User: How does this minibinder sit on the bacterial hydrogenase maturation factor HypB?

Target: MHDIIINEKILSKNMEIAAENRERLKNKGIFTINLISSPGSGKTALVEKTVEALKDEIKVAVIEGDIQGDLDTQRLMKFGIPVRQINTGRSCHLDAHMIRHTLPGLFDQGEIDFLIIENVGNMVCPAEYDLGEDLKVSVMSVTEGDDKPLKYPAMFHASNYLLINKVDLHPYTNFDLERAKANALKMNPELKIFETSCTEGTGIEKWIDEMRGKLADKPKD

Starting binder: MRRRMRVHYLGNVYDFEEVEESEVEDVLIAFGQSKDYELIYVHDDDEAIIYQIMFRDKDGELYLVVYVREASQYDDFEAFVFRRIR

Predicted complex (target, then binder):
Amino acid sequence: MHDIIINEKILSKNMEIAAENRERLKNKGIFTINLISSPGSGKTALVEKTVEALKDEIKVAVIEGDIQGDLDTQRLMKFGIPVRQINTGRSCHLDAHMIRHTLPGLFDQGEIDFLIIENVGNMVCPAEYDLGEDLKVSVMSVTEGDDKPLKYPAMFHASNYLLINKVDLHPYTNFDLERAKANALKMNPELKIFETSCTEGTGIEKWIDEMRGKLADKPKD
Amino acid sequence: MRRRMRVHYLGNVYDFEEVEESEVEDVLIAFGQSKDYELIYVHDDDEAIIYQIMFRDKDGELYLVVYVREASQYDDFEAFVFRRIR
Repeated sequence: MHDIIINEKILSKNMEIAAENRERLKNKGIFTINLISSPGSGKTALVEKTVEALKDEIKVAVIEGDIQGDLDTQRLMKFGIPVRQINTGRSCHLDAHMIRHTLPGLFDQGEIDFLIIENVGNMVCPAEYDLGEDLKVSVMSVTEGDDKPLKYPAMFHASNYLLINKVDLHPYTNFDLERAKANALKMNPELKIFETSCTEGTGIEKWIDEMRGKLADKPKD
Repeated sequence: MRRRMRVHYLGNVYDFEEVEESEVEDVLIAFGQSKDYELIYVHDDDEAIIYQIMFRDKDGELYLVVYVREASQYDDFEAFVFRRIR
């Protein structure tokens, strides 16, 4: 029998800082989403498509929470938007302190209406840490198992949206799309699910329109 | 045969026993539907990452979910599920 001794709640400090972040972002009129996914889900391509579609109509900014070299950050910076990269080191997730530390440098780059936080590619750790965002967005691909919602329920429970990406590859997989949706809805009946392909553009405009709707509904002051 | 774990959390002691394989899916569904769960433990070193989550299902039954992954790999976490016995 293994004994584990835990004398304090491990997320208490993060929750306090997330509340500070949330207030700061709200006071600046910034709508914020937190994208979480497995590695290789196509999350970065979705961020780029979202920025490309919205950058000429709203002030978009991105925080990237992983090291894949500077190439992803440099591509986003070429859109002329504020971008900051957080090196998480060995950490499998972002936390609220990292966000708090990053926000001033991001604000110095320009005004922001919409902040996209691209979290570390992990299906467990990022679901547990509030960053101060308004919404969580989960991304998975048809190249993964359609039973992932049953194995990692917290990710889907915590999310407002699920993007099932790379649907152009669906005919080459044994992925059961309807089963994946049913499993995800068992975890969160209010989950809104989009089917997307960055390569073929499937579902991207519907996703962008959903974000436009959220941005139009955000309270000002 | 089934693995057991003792968890001391905030001054309380919980004894857990691993559920039968046939129960794992139903317990994870209950976890996803739970409004009463908490990340209670993180282990993160150069060999392994371990997350432990305590949750109560809709009937008040207490469970522990243990996610384990090798630190050097971006593989999926494996999940091990335990039910409180004491």

Expert: The binder's first strand pairs with the target's N-terminal strand, its helix lies against target L150 and P153, and its sheet covers target V124 and C125. All structures and outcomes here are computed, not measured.

User: Trial 1 makes the binder mutations V7I, D44E and I53F. What happens?

Expert: These strand residues only graze the target: V7 at I4 and I6, D44 at R90 and S91, I53 at E128. The set is predicted to improve binding and becomes the running best. I7 meets target I4, E44 touches target S91 and hydrogen-bonds to C92's backbone, and F53 covers target V124 and E128. Larger side chains probably close gaps, though none earns individual credit.

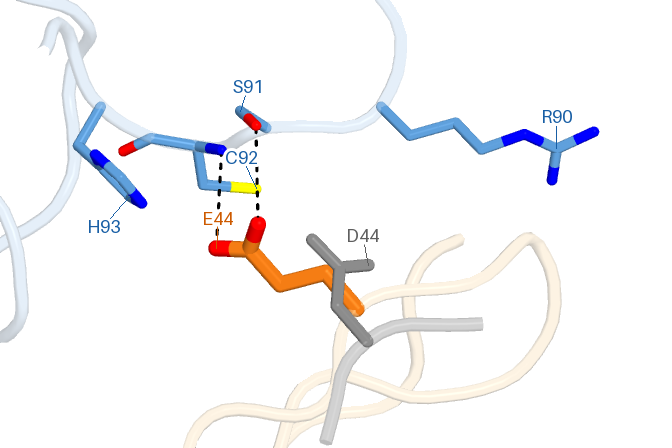
D44E near target S91 and C92, with the old side chain gray, the new orange and target residues blue. These views use one predicted model apiece and draw its polar contacts as dashes; the text counts only contacts that most of the models share.

User: What about I49S, Y51I and F77N?

Expert: In the sheet, I49 touches target C92, while Y51 contacts V124 and C125 and hydrogen-bonds to N122. Loop residue F77 meets target N122, V124 and Y152. The trial is predicted to be severely damaging. No reliable pose emerges, perhaps because too much hydrophobic surface disappears.

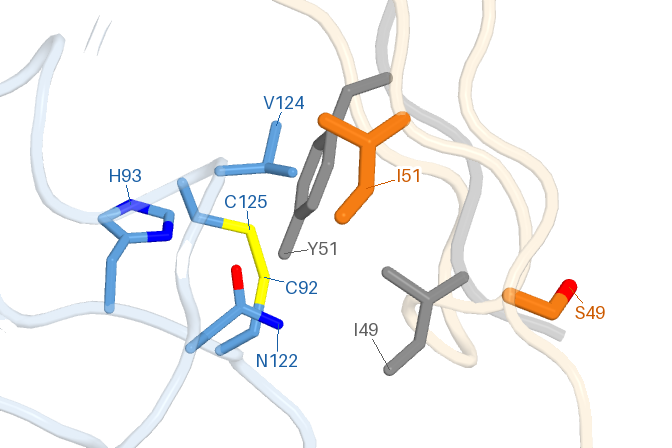
Y51I and I49S beside target C92, N122 and V124.

User: And V42E with Q52M?

Expert: Both lie in strands, V42 against target I10 and Q52 brushing target I4. This pair is superior by the score and is carried forward. E42 hydrogen-bonds to target H93 and Y129, M52 rests on target I4, and binder D76 gains a salt bridge to target K151. Each side chain plausibly suits its neighbors, one polar, the other nonpolar.

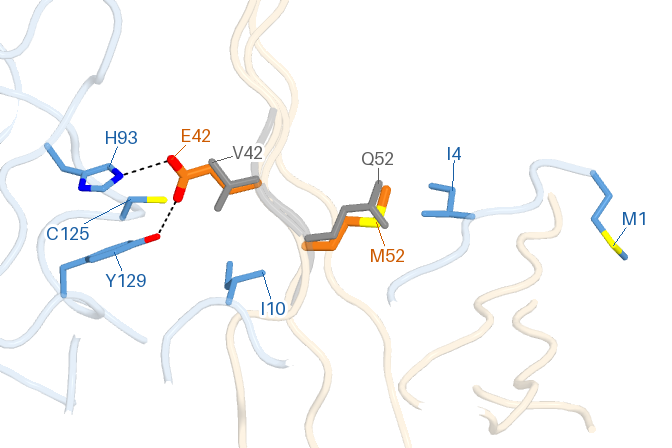
V42E and Q52M with target I4, H93 and Y129.

User: How do V19I and L39F fare?

Expert: Loop residue V19 has no lasting contact; strand residue L39 touches target I10 and E128. The pair is predicted to be tolerated, without displacing the running best. F39 adds target L11 and Y129, but binder E42 loses target C125, possibly an even trade.

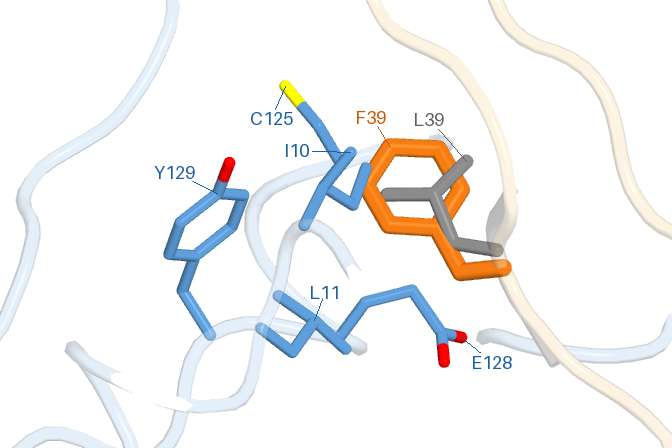
L39F among target I10, L11, E128 and Y129.

User: What do L10K, F31Y and Y37W do?

Expert: Loop residue L10 pairs with target I6's backbone and lies along N7 to K9. Helical F31 touches target P153 and A154, and strand residue Y37 meets A154 and H157. The mutations are predicted to impair binding greatly. K10 disengages and Y31 loses target A154, although W37 hydrogen-bonds to target E128. Loosened strand pairing may contribute.

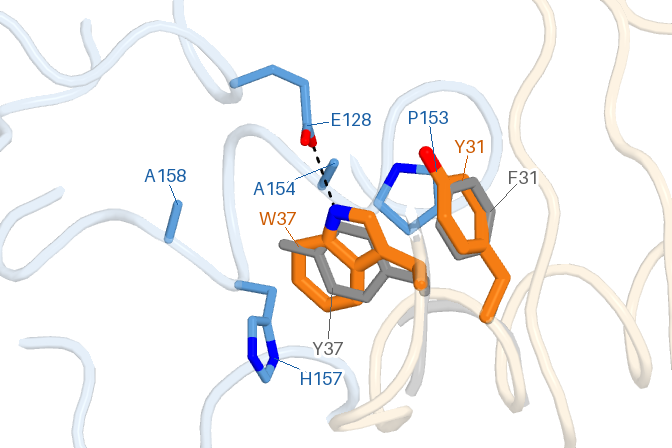
Y37W and F31Y near target E128, P153 and A154.

User: Suppose the mutations are E42R and Y51M?

Expert: E42 hydrogen-bonds to target H93 and Y129, and Y51 to target N122. The variant is inferior by the score. Both replacements still touch the target but lose those bonds, suggesting that filling space is not enough.

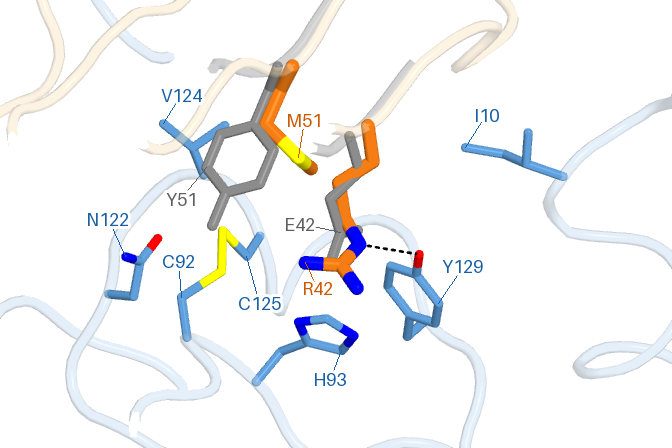
E42R and Y51M with target H93, N122 and Y129.

User: What of E25D with L39F?

Expert: Helical E25 leans on target L150, and L39 on target I10 and E128. This combination is predicted to impair binding. F39 again adds target L11 and Y129, while D25 loses contact. Since L39F appeared in a neutral pair, aspartate's shorter reach is the likelier cause, though it is not isolated.

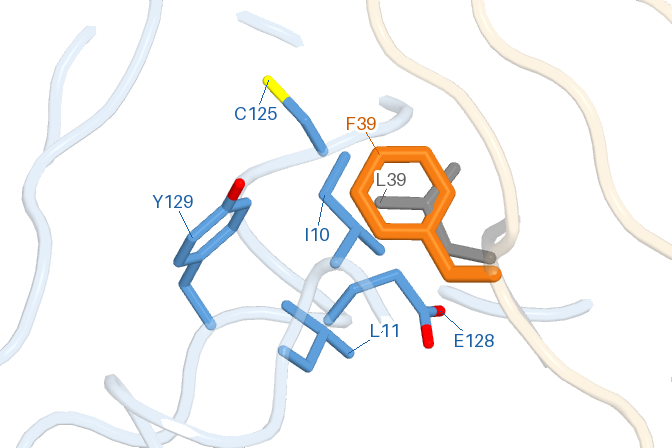
L39F beside target L11 and Y129.

User: And L39F with A48E?

Expert: L39 contacts target I10 and E128; strand residue A48 has no stable partner. Predicted binding is essentially unchanged, so the running best stays. E48 remains unengaged, and F39's broader contact again seems to bring no net benefit.

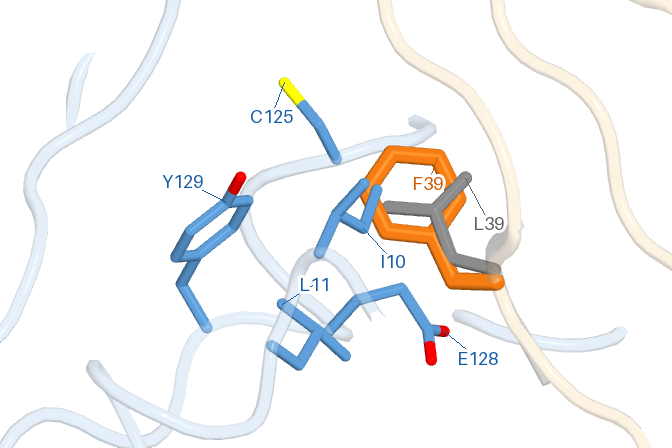
L39F with target I10 and E128.

User: How about Y9G, Y37R and I40T?

Expert: Strand residues Y9 and I40 rest on target I6, and Y37 on target A154 and H157. By the score, the result is inferior. R37 forms a salt bridge with target E128 and T40 a backbone bond with target N7, but G9 scarcely reaches I6 and backbone bonds to target H2 vanish. Glycine's flexibility may fray the paired strands.

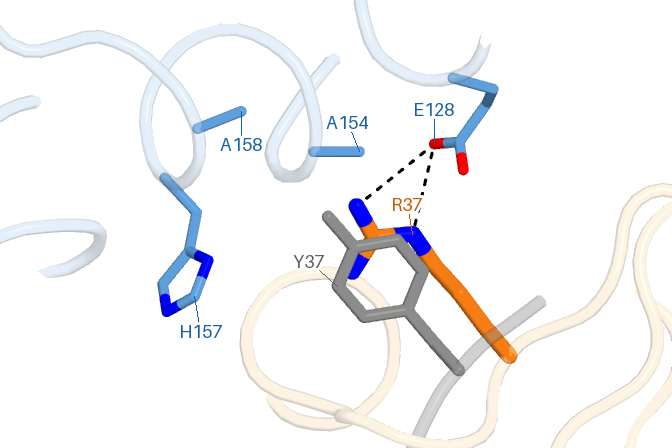
Y37R near target E128, A154 and H157.

User: What follows from Y74N and I85L?

Expert: Loop residue Y74 touches target P39, while strand residue I85 makes no persistent contact. These are predicted to be tolerated, but are not kept. Neither replacement engages the target, so the P39 contact looks dispensable.

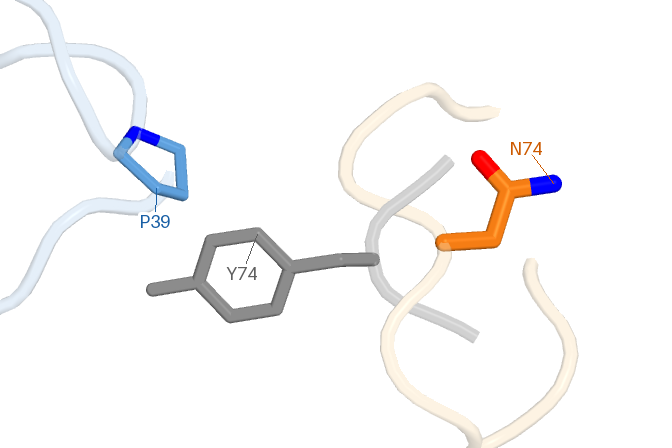
Y74N and target P39.

User: And Y9N with E42D?

Expert: Y9 lies against target I6, and E42 bonds to target H93 and Y129. The pair is predicted to impair binding severely. Without a trustworthy pose, lost hydrophobic cover and a shortened acid are only possible explanations.

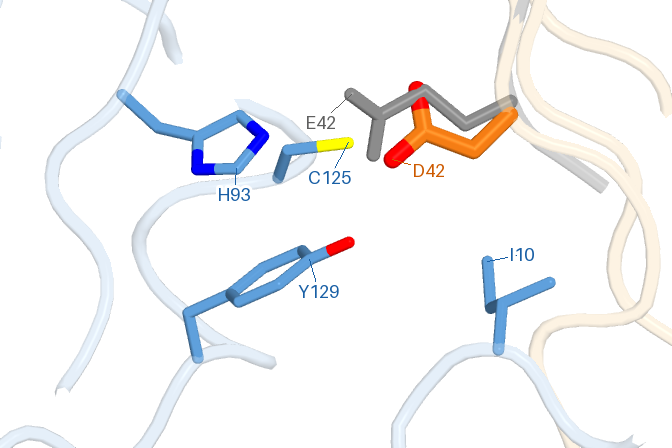
E42D laid onto the earlier design's pose, near target H93 and Y129.

User: What happens with E44A and Y51R?

Expert: E44 hydrogen-bonds to target C92's backbone, and Y51 to target N122. The change is predicted to be damaging. A44 merely skims target R90, while R51 keeps target V124 and C125. Both bonds disappear, which probably matters.

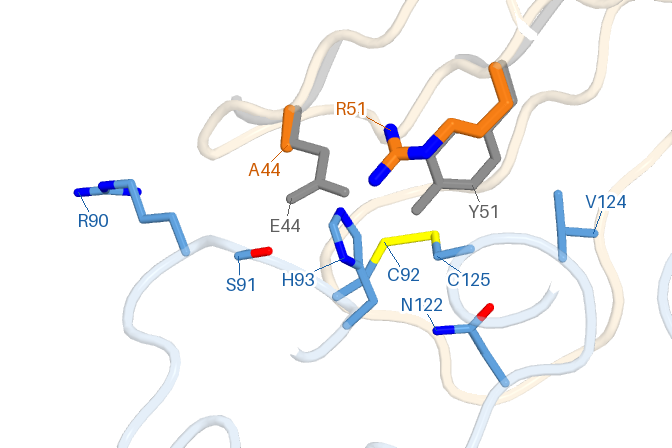
Y51R and E44A with target R90, C92 and N122.

User: How do Y41F and F77I compare?

Expert: Strand residue Y41 covers target I4 and I6; F77 contacts target V124 and Y152. The variant is far inferior to the running best by the score. Those contacts survive, but the backbone bond from position 77 to target K151 goes, as does binder D76's salt bridge to target K148. The loop may shift, though the contacts hardly explain so large a drop.

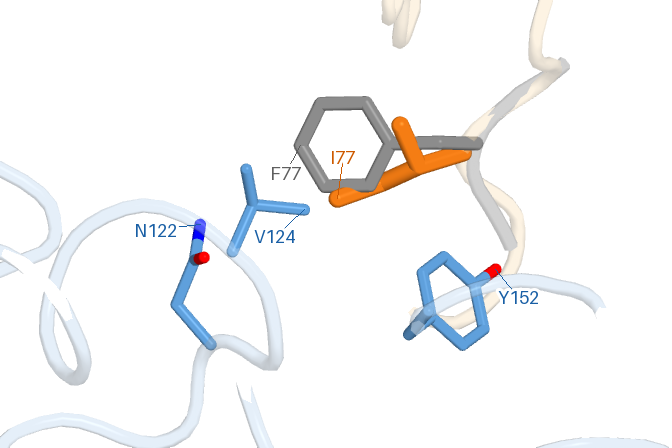
F77I beside target V124 and Y152.

User: What about E44T and Y67D?

Expert: E44 meets target S91 and C92. Strand residue Y67 touches target V124 and Y152 and hydrogen-bonds to K151's backbone. Together the mutations are predicted to impair binding. Both shorter residues make only glancing contact, and aspartate's charge likely suits this nonpolar patch poorly.

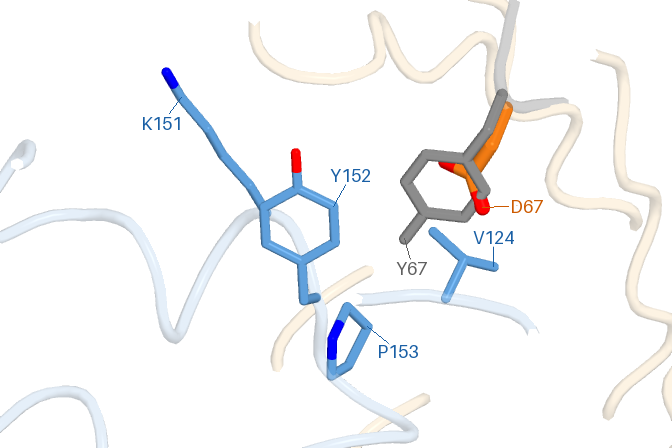
Y67D near target V124, K151 and Y152.

User: And E38R with Y67L?

Expert: Strand residue E38 grazes target K9, while Y67 engages target V124, K151 and Y152. This trial is predicted to be highly damaging and yields no dependable pose. Arginine might repel K9, and leucine lacks tyrosine's ring and hydroxyl.

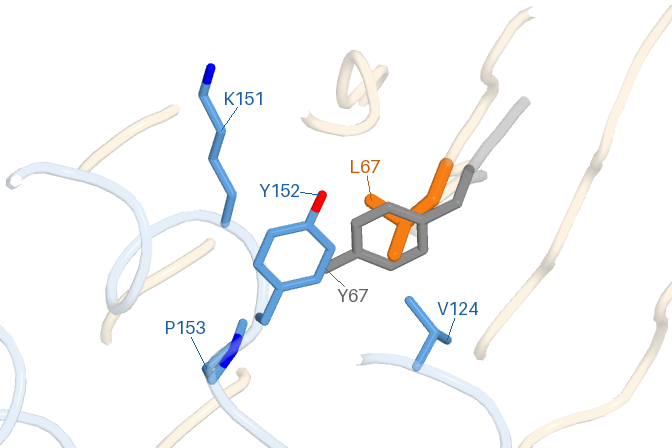
Y67L with target V124, K151 and Y152.

User: What comes of Q33W and I49Y?

Expert: Helical Q33 hydrogen-bonds to target K186's backbone, and I49 now only brushes target C92. By the score, the pair is much inferior. W33 keeps the bond and adds target H157, M187 and P189, and Y49 settles against C92. However, binder I29 loses target L150 and binder Y37 loses H157, so added bulk may displace the helix.

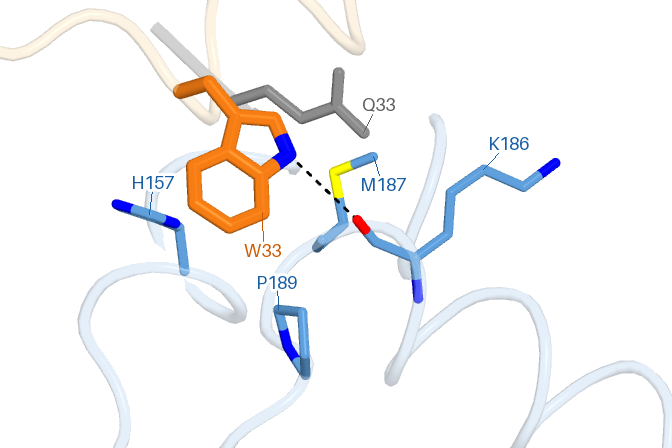
Q33W among target H157, K186, M187 and P189.

User: Which design is best overall, and what does this target want?

Expert: The best carries V7I, V42E, D44E, Q52M and I53F, and is predicted to bind far better than the start.

Its sequence: MRRRMRIHYLGNVYDFEEVEESEVEDVLIAFGQSKDYELIYEHEDDEAIIYMFMFRDKDGELYLVVYVREASQYDDFEAFVFRRIR

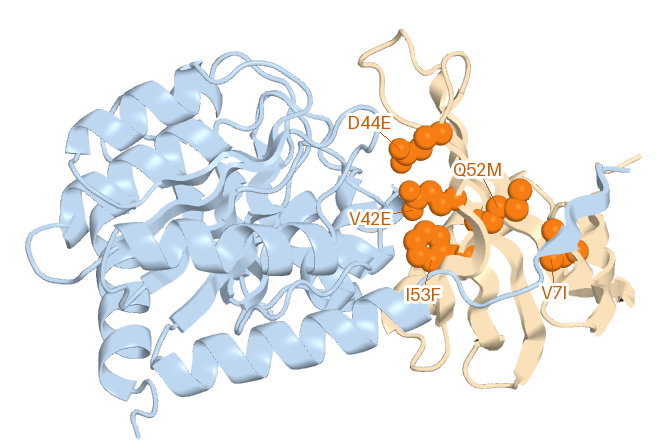
The final complex, with the target pale blue, the binder pale orange and mutated side chains as orange spheres.

The predictions favor intact pairing with the target's N-terminal strand, supported by hydrophobic binder residues I7, Y9, L10 and M52. They favor glutamates at binder 42 and 44, long enough to reach target H93, Y129 and C92. Around target V124 they favor aromatic binder residues Y51, F53, Y67 and F77, with the tyrosines supplying hydrogen bonds, and they prefer the helix seated on target L150.

Because mutations come in groups, these preferences are inferences. They argue against shortening the glutamates, replacing the central aromatics, or adding bulk merely to gain contacts.